The binder covers a mostly β-strand surface on a bacterial DUF3293 domain-containing protein. This patch mixes aromatic and aliphatic side chains with polar and charged ones, bordered by a loop and a helical tryptophan. All structures here are modeled, so read every binding effect as a prediction rather than a measurement.

Target: MMNTIYLNTHFKSEANINDWPNDFAIITAYATTGEYWSEQQNKTADSALEGELKEHFNWVKRITGYSPQSGHSEPGWAVNSDWSQACDIGVQFKQDAIYYVSNNILTVSYCDERRKEVYVGKFLERLTHCGG

Starting binder: GLKTYKLPAEVAFAEAVFVRLENGKGYFLIHVDEDGTVTVDTDKFKAKNKKQKAALKQFKKVVKELEKKKPDAKKVKKLIKKLIKILEQ

This is the structural model for those sequences.
């Protein structure tokens, strides 16, 4: 059973991203739903994720997930990994779920052994650009 | 490739089914919007096990009904529910 919070997520990106791959993941290192981390703990985990992604992948961009209902947002990273790699990275960074985009199709997947993948919507319809 | 169909709005329903191959690359999608718009997409889906073969066969039945001159929305819904049951086995 997929947590419905994951199904409502939208994204904000830098206005200058024009080269979206056909296939990429969106991953955060911020505390999972129901946990409280300090701002410093979140930033430390985020920096570690950035470093891990840039070490192994050649397309890594900042992207922020947010709830249009609550306004809650979390910074994350878009990365040109495959889906299975993204789930593995999610586990490494203690995440319940990761997002994946395949030819504009946005899904969310639990990272653990379930690896259930659920349709969310069309990525570009859920994307806004932050002012440059 | 992506294809779009339209069901009558008075019998519209909302449903989504997404299946990805274990290698992370092939998939199929059926999405029915509440306004009756149906989006179907598939890319590189080669069924590798019994469950995937049954799911792909059922997916093709959904597409076959959608391609009729007058698709029956209740039949489409029933066919999609059968697909979901296959995937939940």
């Amino acid at each position: 059973m997929m947590n419905t919070i994951y199904l409502n997520t939208h994204f904000k990106s830098e206005a200058n991203i024009n080269d979206w791959p056909n296939d990429f993941a969106i991953i955060t290192a911020y505390a999972t739903t129901g946990e409280y981390w300090s701002e410093q703990q979140n930033k430390t985990a985020d920096s570690a994720l950035e470093g891990e992604l840039k070490e192994h992948f050649n397309w890594v961009k900042r992207i922020t997930g947010y709830s249009p209902q609550s306004g809650h947002s979390e910074p994350g990273w878009a990365v040109n990994s495959d889906w299975s790699q993204a789930c593995d990275i999610g586990v490494q960074f203690k995440q319940d779920a990761i997002y994946y985009v395949s030819n504009n199709i946005l899904t969310v997947s639990y990272c653990d052994e379930r690896r259930k993948e659920v349709y969310v919507g069309k990525f570009l319809e859920r994307l806004t650009h932050c002012g440059g | 490739g992506l294809k779009t169909y339209k069901l009558p709005a008075e019998v519209a329903f909302a449903e989504a089914v997404f299946v990805r191959l274990e290698n992370g690359k092939g998939y199929f999608l059926i999405h029915v919007d509440e306004d009756g718009t149906v989006t179907v997409d598939t890319d590189k889906f080669k069924a590798k096990n019994k469950k995937q073969k049954a799911a792909l066969k059922q997916f093709k039945k959904v597409v076959k009904e959608l391609e009729k001159k007058k698709p029956d929305a209740k039949k489409v819904k029933k066919l999609i529910k059968k697909l979901i049951k296959i995937l939940e086995q």

The binder, an 89-residue minibinder, meets this surface with its second, third and fourth strands. Each mutant is compared with the parent, the best design so far.

## Mutant 1: V40L/D43L

On the binder's fourth strand, Val40 has no steady target contact, while Asp43 hydrogen-bonds to target Asn103. These changes raise predicted affinity, and the mutant becomes the parent.

Leu40 stays off the interface and Leu43 only grazes Asn103, so the hydrogen bond appears dispensable. Removing a negative charge near target Asp23 may help, though neither change is tested alone.

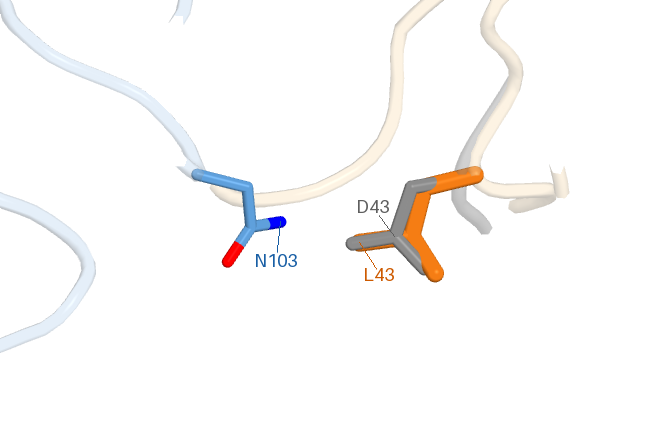
D43L beside target Asn103, with the old side chain gray, the new one orange and target residues blue. Each close-up shows one of several predicted models, with close polar atoms joined by dashes; the text counts only contacts that most of the models share.

## Mutant 2: K25R/L29E

Binder Lys25 is a loop residue without lasting target contact; Leu29, on the third strand, packs against target Ile105 and Tyr119. If the binder takes on these changes, its engagement will likely be severely impaired.

No reliable pose emerges. K25R is conservative, so suspicion falls on Glu29, which puts a charge against a hydrophobic patch.

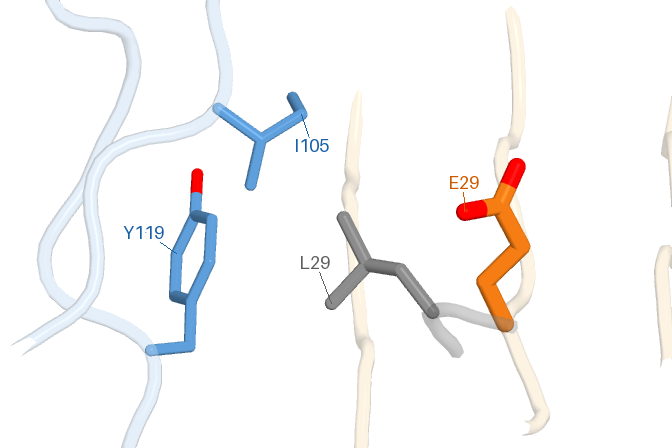
L29E with target Ile105 and Tyr119.

## Mutant 3: A16V/F18G/L43F

On the binder's second strand, Ala16 touches target Tyr119 and Phe18 rests on target Ile105, Thr107 and Glu117. Binder Leu43 brushes target Asn103. This mutant should come out far behind the parent.

Its placement is uncertain. Glycine removes the entire ring and favors strands poorly, a plausible cause, although the other changes may contribute.

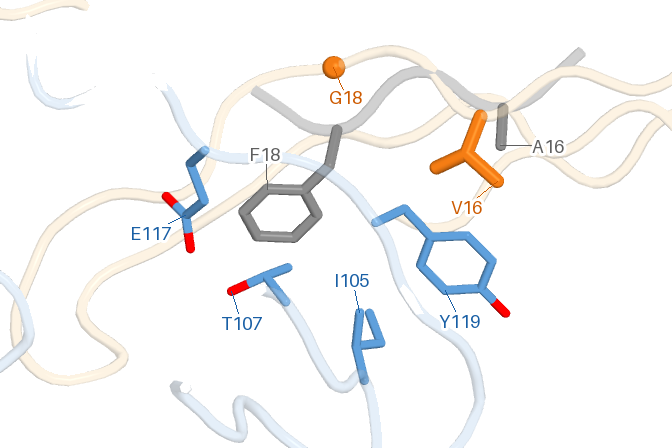
A16V/F18G superimposed on the parent's pose, with target Ile105, Thr107, Glu117 and Tyr119.

## Mutant 4: R20E/Y27M/L29A

Binder Arg20 lies against target Trp83, Tyr100 and Glu117, hydrogen-bonds to Ser102 and forms a salt bridge with Glu117. Binder Tyr27 covers target Ser102 and Ile105 and hydrogen-bonds to Asn103, while binder Leu29 spans target Ile105 and Tyr119. Replacing them is a large predicted loss for binding.

The mutant finds no convincing position. Glu20 probably repels Glu117, and the other changes strip away packing around Ile105.

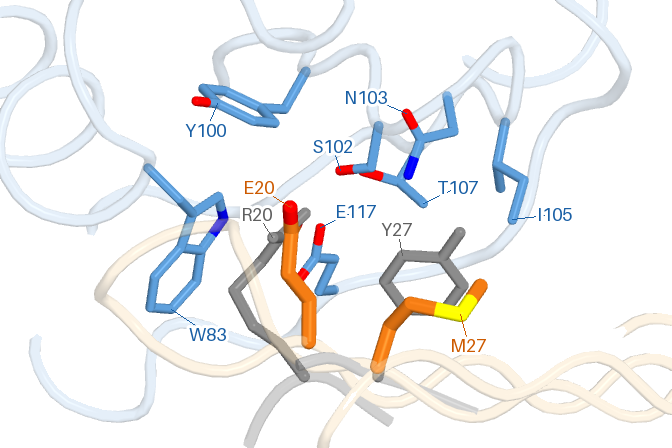
R20E/Y27M laid over the parent's pose, with target Trp83, Ser102, Asn103, Ile105 and Glu117.

## Mutant 5: Y27Q/H31Q/L43N

Binder Tyr27 and Leu43 meet target Asn103, the latter only faintly, and binder His31 leans on target Tyr119. The computed verdict is major impairment.

The binding mode is unresolved. Amides can hydrogen-bond, but Gln27 presumably cannot replace a flat ring over Ser102 and Ile105.

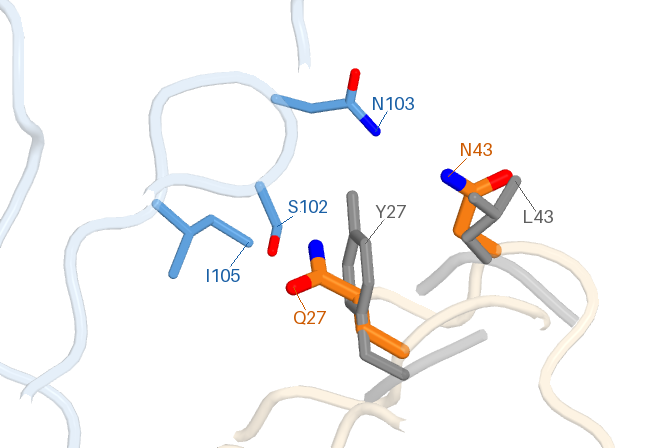
Y27Q/L43N overlaid on the parent's pose, with target Ser102, Asn103 and Ile105.

## Mutant 6: F18W/D41E

Consider enlarging binder Phe18 and Asp41, which both touch target Ile105. Relative to the parent, predicted affinity is lowered.

Trp18 keeps the old packing and adds a hydrogen bond to target Glu117; Glu41 keeps Ile105 and forms a salt bridge with target Lys122. These contacts do not explain the decline. Exposed polar pairs may simply repay too little of the cost of shedding water.

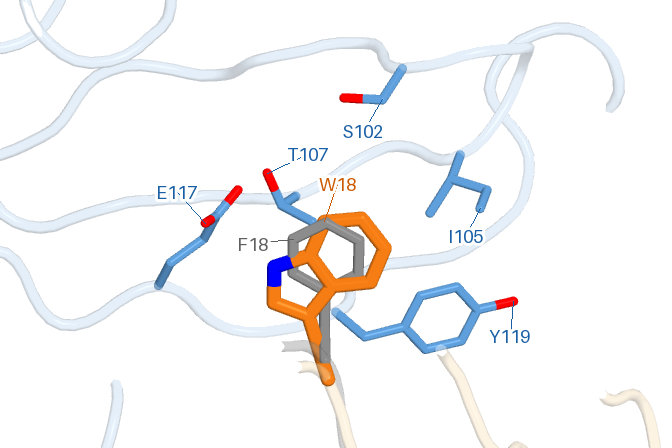
F18W among target Ile105, Thr107, Glu117 and Tyr119.

## Mutant 7: F18M/R20K/Y27V/L43F

Binder Phe18 and Tyr27 share target Ile105, binder Arg20 pairs with target Glu117, and binder Leu43 skims target Asn103. With these changes, engagement will likely be greatly weakened.

No pose is trustworthy. Hydrophobicity and positive charge survive, suggesting that shape also matters: the original rings and arginine's flat guanidinium group are gone.

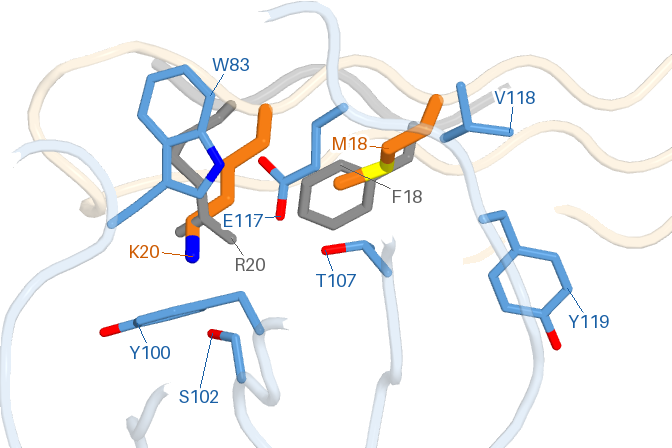
R20K/F18M with target Trp83, Tyr100, Ser102, Thr107 and Glu117.

## Mutant 8: V11D/H31V/L43K

Binder Val11 sits in a loop with no stable target contact, His31 packs against target Tyr119, and Leu43 lightly meets target Asn103. This mutant should finish ahead of the parent, and it is carried forward.

Asp11 stays off the interface, Val31 retains Tyr119, and Lys43 just reaches target Asp23 and Asn103. Valine suits a strand and lysine may complement Asp23, but no single change can claim the credit.

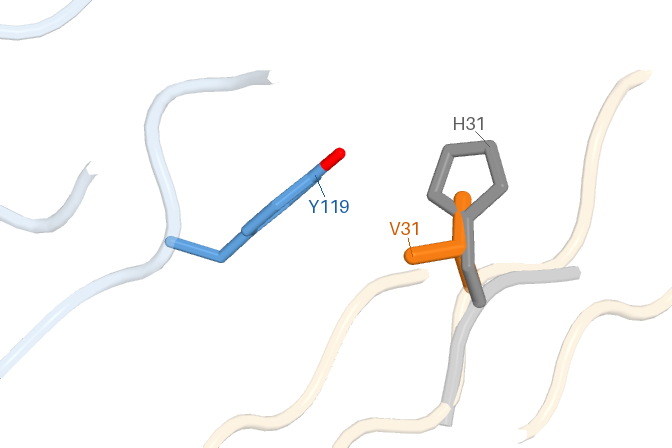
H31V next to target Tyr119.

## Mutant 9: F18Y/R20N/Y27F/K43R

Binder Phe18 and Arg20 contact target Glu117, Tyr27 hydrogen-bonds to target Asn103, and Lys43 grazes target Asp23 and Asn103. The combination is a heavy loss for modeled binding.

The complex is poorly defined. Asn20 is too short and neutral to replace arginine, and Phe27 lacks the hydroxyl; either could matter.

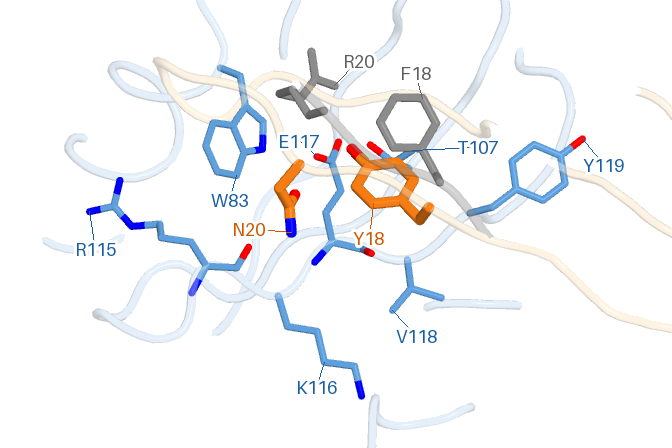
R20N/F18Y superimposed on the parent's pose, with target Trp83, Thr107, Glu117 and Tyr119.

## Mutant 10: F18S/Y27L/V31M

Binder Phe18 and Tyr27 pack against target Ile105, and Val31 against target Tyr119. If these changes are introduced, the predicted verdict is severe impairment.

The model cannot place the binder with confidence. Losing both rings probably leaves Ile105 poorly covered.

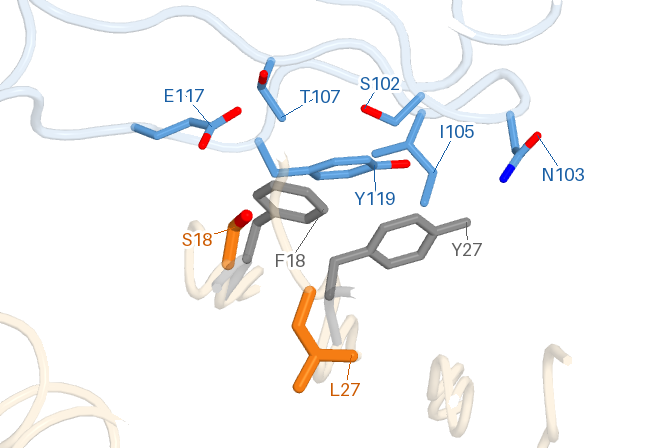
F18S/Y27L laid over the parent's pose, with target Ser102, Asn103, Ile105, Thr107 and Glu117.

## Mutant 11: L29Y/L40I

Consider changing binder Leu29, which bridges target Ile105 and Tyr119, along with the noncontacting Leu40. Predicted affinity drops sharply.

The binder shifts. Tyr29 keeps Ile105 and hydrogen-bonds to the backbone of target Asn103 but leaves Tyr119; Ile40 remains uninvolved. Binder Phe18 gains packing on target Ser102, Asp33 a salt bridge to target Lys122, and Asp41 a hydrogen bond to Asn103. However, binder Tyr27 and Asp41 lose Ile105, suggesting that the bulkier ring disrupts packing that polar contacts cannot replace.

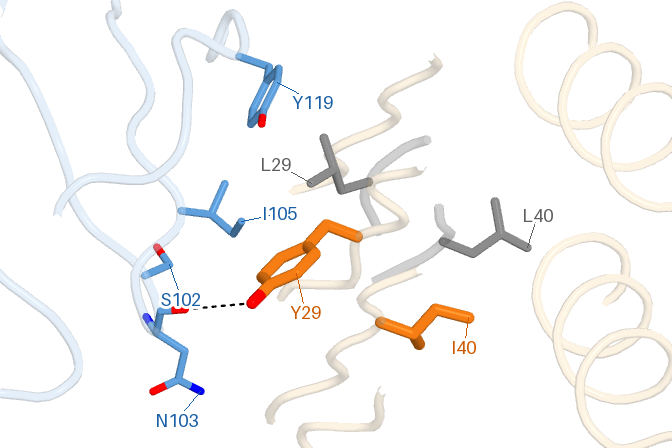
L29Y/L40I with target Ser102, Asn103, Ile105 and Tyr119.

## Mutant 12: T4E/L21A/K70D/I84E

Binder Thr4 lies in the first strand, Leu21 and Lys70 in loops, and Ile84 in the second helix; none steadily touches the target. With these changes, engagement will likely be enhanced, making this mutant the parent.

The new residues also stay off the interface, so contacts offer no explanation. Effects on the binder's fold or its less positive overall charge are possibilities.

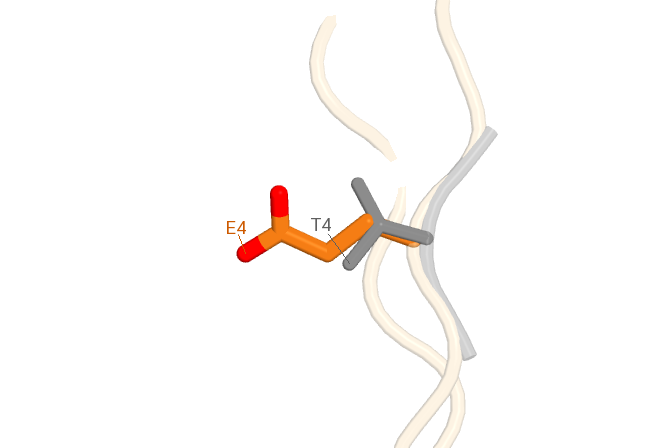
T4E, with no target residue close enough to be drawn.

## Mutant 13: R20N/V31W

Binder Arg20 packs against target Trp83 and Tyr100 and bonds with Ser102 and Glu117; binder Val31 touches target Tyr119. This mutant should fall well behind the parent, by a large margin.

No dependable pose is found. Asparagine cannot form the salt bridge, and tryptophan may crowd Tyr119.

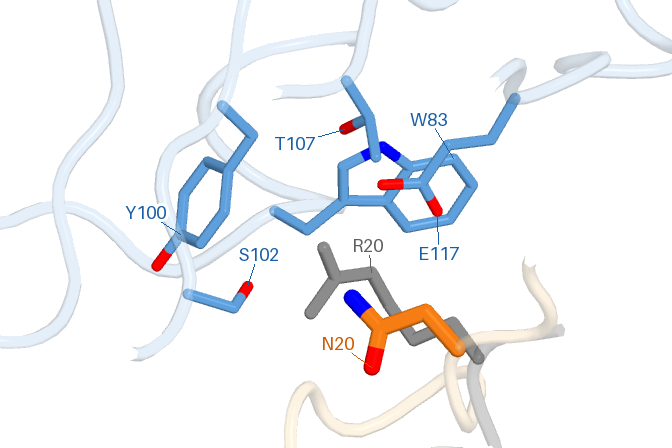
R20N overlaid on the parent's pose, with target Trp83, Tyr100, Ser102 and Glu117.

## Mutant 14: A16M/F18Q/R20K

Along the binder's second strand, Ala16 meets target Tyr119, Phe18 covers target Ile105 and Thr107, and Arg20 pairs with target Glu117. Changing them is a steep predicted loss.

Placement is again doubtful. Added bulk at 16, polarity at 18 and the missing guanidinium group could each be responsible.

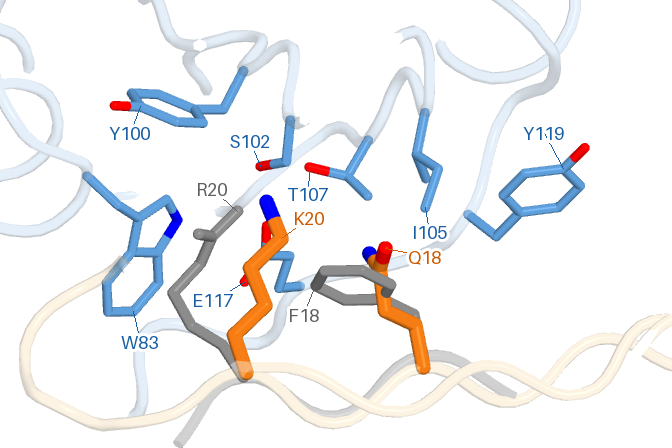
R20K/F18Q superimposed on the parent's pose, with target Trp83, Tyr100, Ile105, Thr107 and Glu117.

## Mutant 15: E4T/A21G/Y27K/F59Y

Of these binder residues, only Tyr27 steadily contacts the target, at Ser102, Asn103 and Ile105. The computed verdict is substantial impairment, far below the parent.

Lys27 trades those contacts for a salt bridge with target Asp23, while the other new residues stay clear. Binder Phe18 gains target Tyr119, but Leu29 loses it and Asp41 loses Ile105. The charge pair seems a poor substitute for the ring.

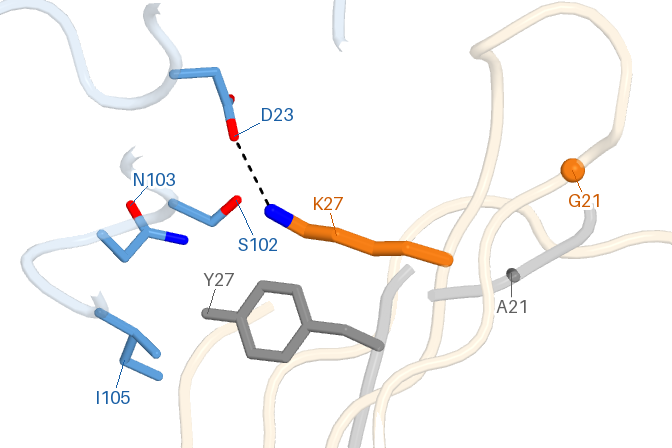
Y27K/A21G with target Asp23, Ser102, Asn103 and Ile105.

## Mutant 16: R20M/Y27I/D41S

Consider replacing binder Arg20, the partner of target Glu117, and binder Tyr27 and Asp41, which touch target Ile105. Predicted affinity is greatly lowered.

No clear pose results. Methionine and isoleucine offer packing but no charge or hydroxyl, probably sacrificing the bonds to target Ser102, Asn103 and Glu117.

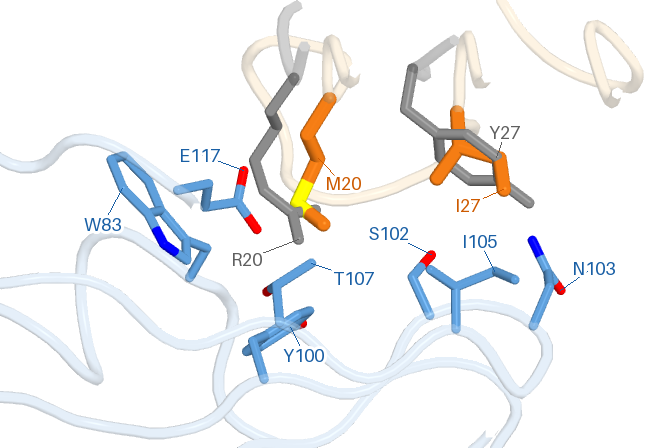
R20M/Y27I laid over the parent's pose, with target Trp83, Tyr100, Ser102, Asn103, Ile105 and Glu117.

## What the target wants

Mutant 12 is the best design overall, carrying T4E/V11D/L21A/H31V/V40L/D43K/K70D/I84E. It is predicted to bind far better than the starting binder, with a confidently modeled interface.

Final binder: GLKEYKLPAEDAFAEAVFVRAENGKGYFLIVVDEDGTVTLDTKKFKAKNKKQKAALKQFKKVVKELEKKDPDAKKVKKLIKKLEKILEQ

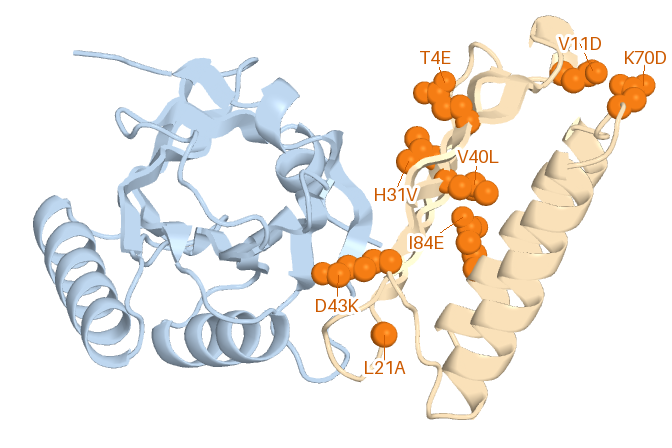
The final complex, with the target pale blue, the binder pale orange and side chains that differ from the start as orange spheres.

The predictions favor keeping binder Phe18, Tyr27 and Leu29 around target Ile105: a plain aromatic ring at 18, a ring with a hydroxyl for target Asn103 at 27, and a medium aliphatic side chain reaching target Tyr119 at 29. Position 20 appears to need arginine, which combines packing on target Trp83 and Tyr100 with bonds to Ser102 and Glu117. Every mutant altering one of these positions does worse, though always alongside other changes.

At the margins, the predictions favor compact binder residues, Ala16 and Val31 against Tyr119 and Asp41 against Ile105, while position 43 accepts leucine or lysine. They argue against shrinking or enlarging the central side chains, placing charge at 27 or 29, and trading close packing for extra salt bridges. The modeled gains come from changes at the rim and away from the interface.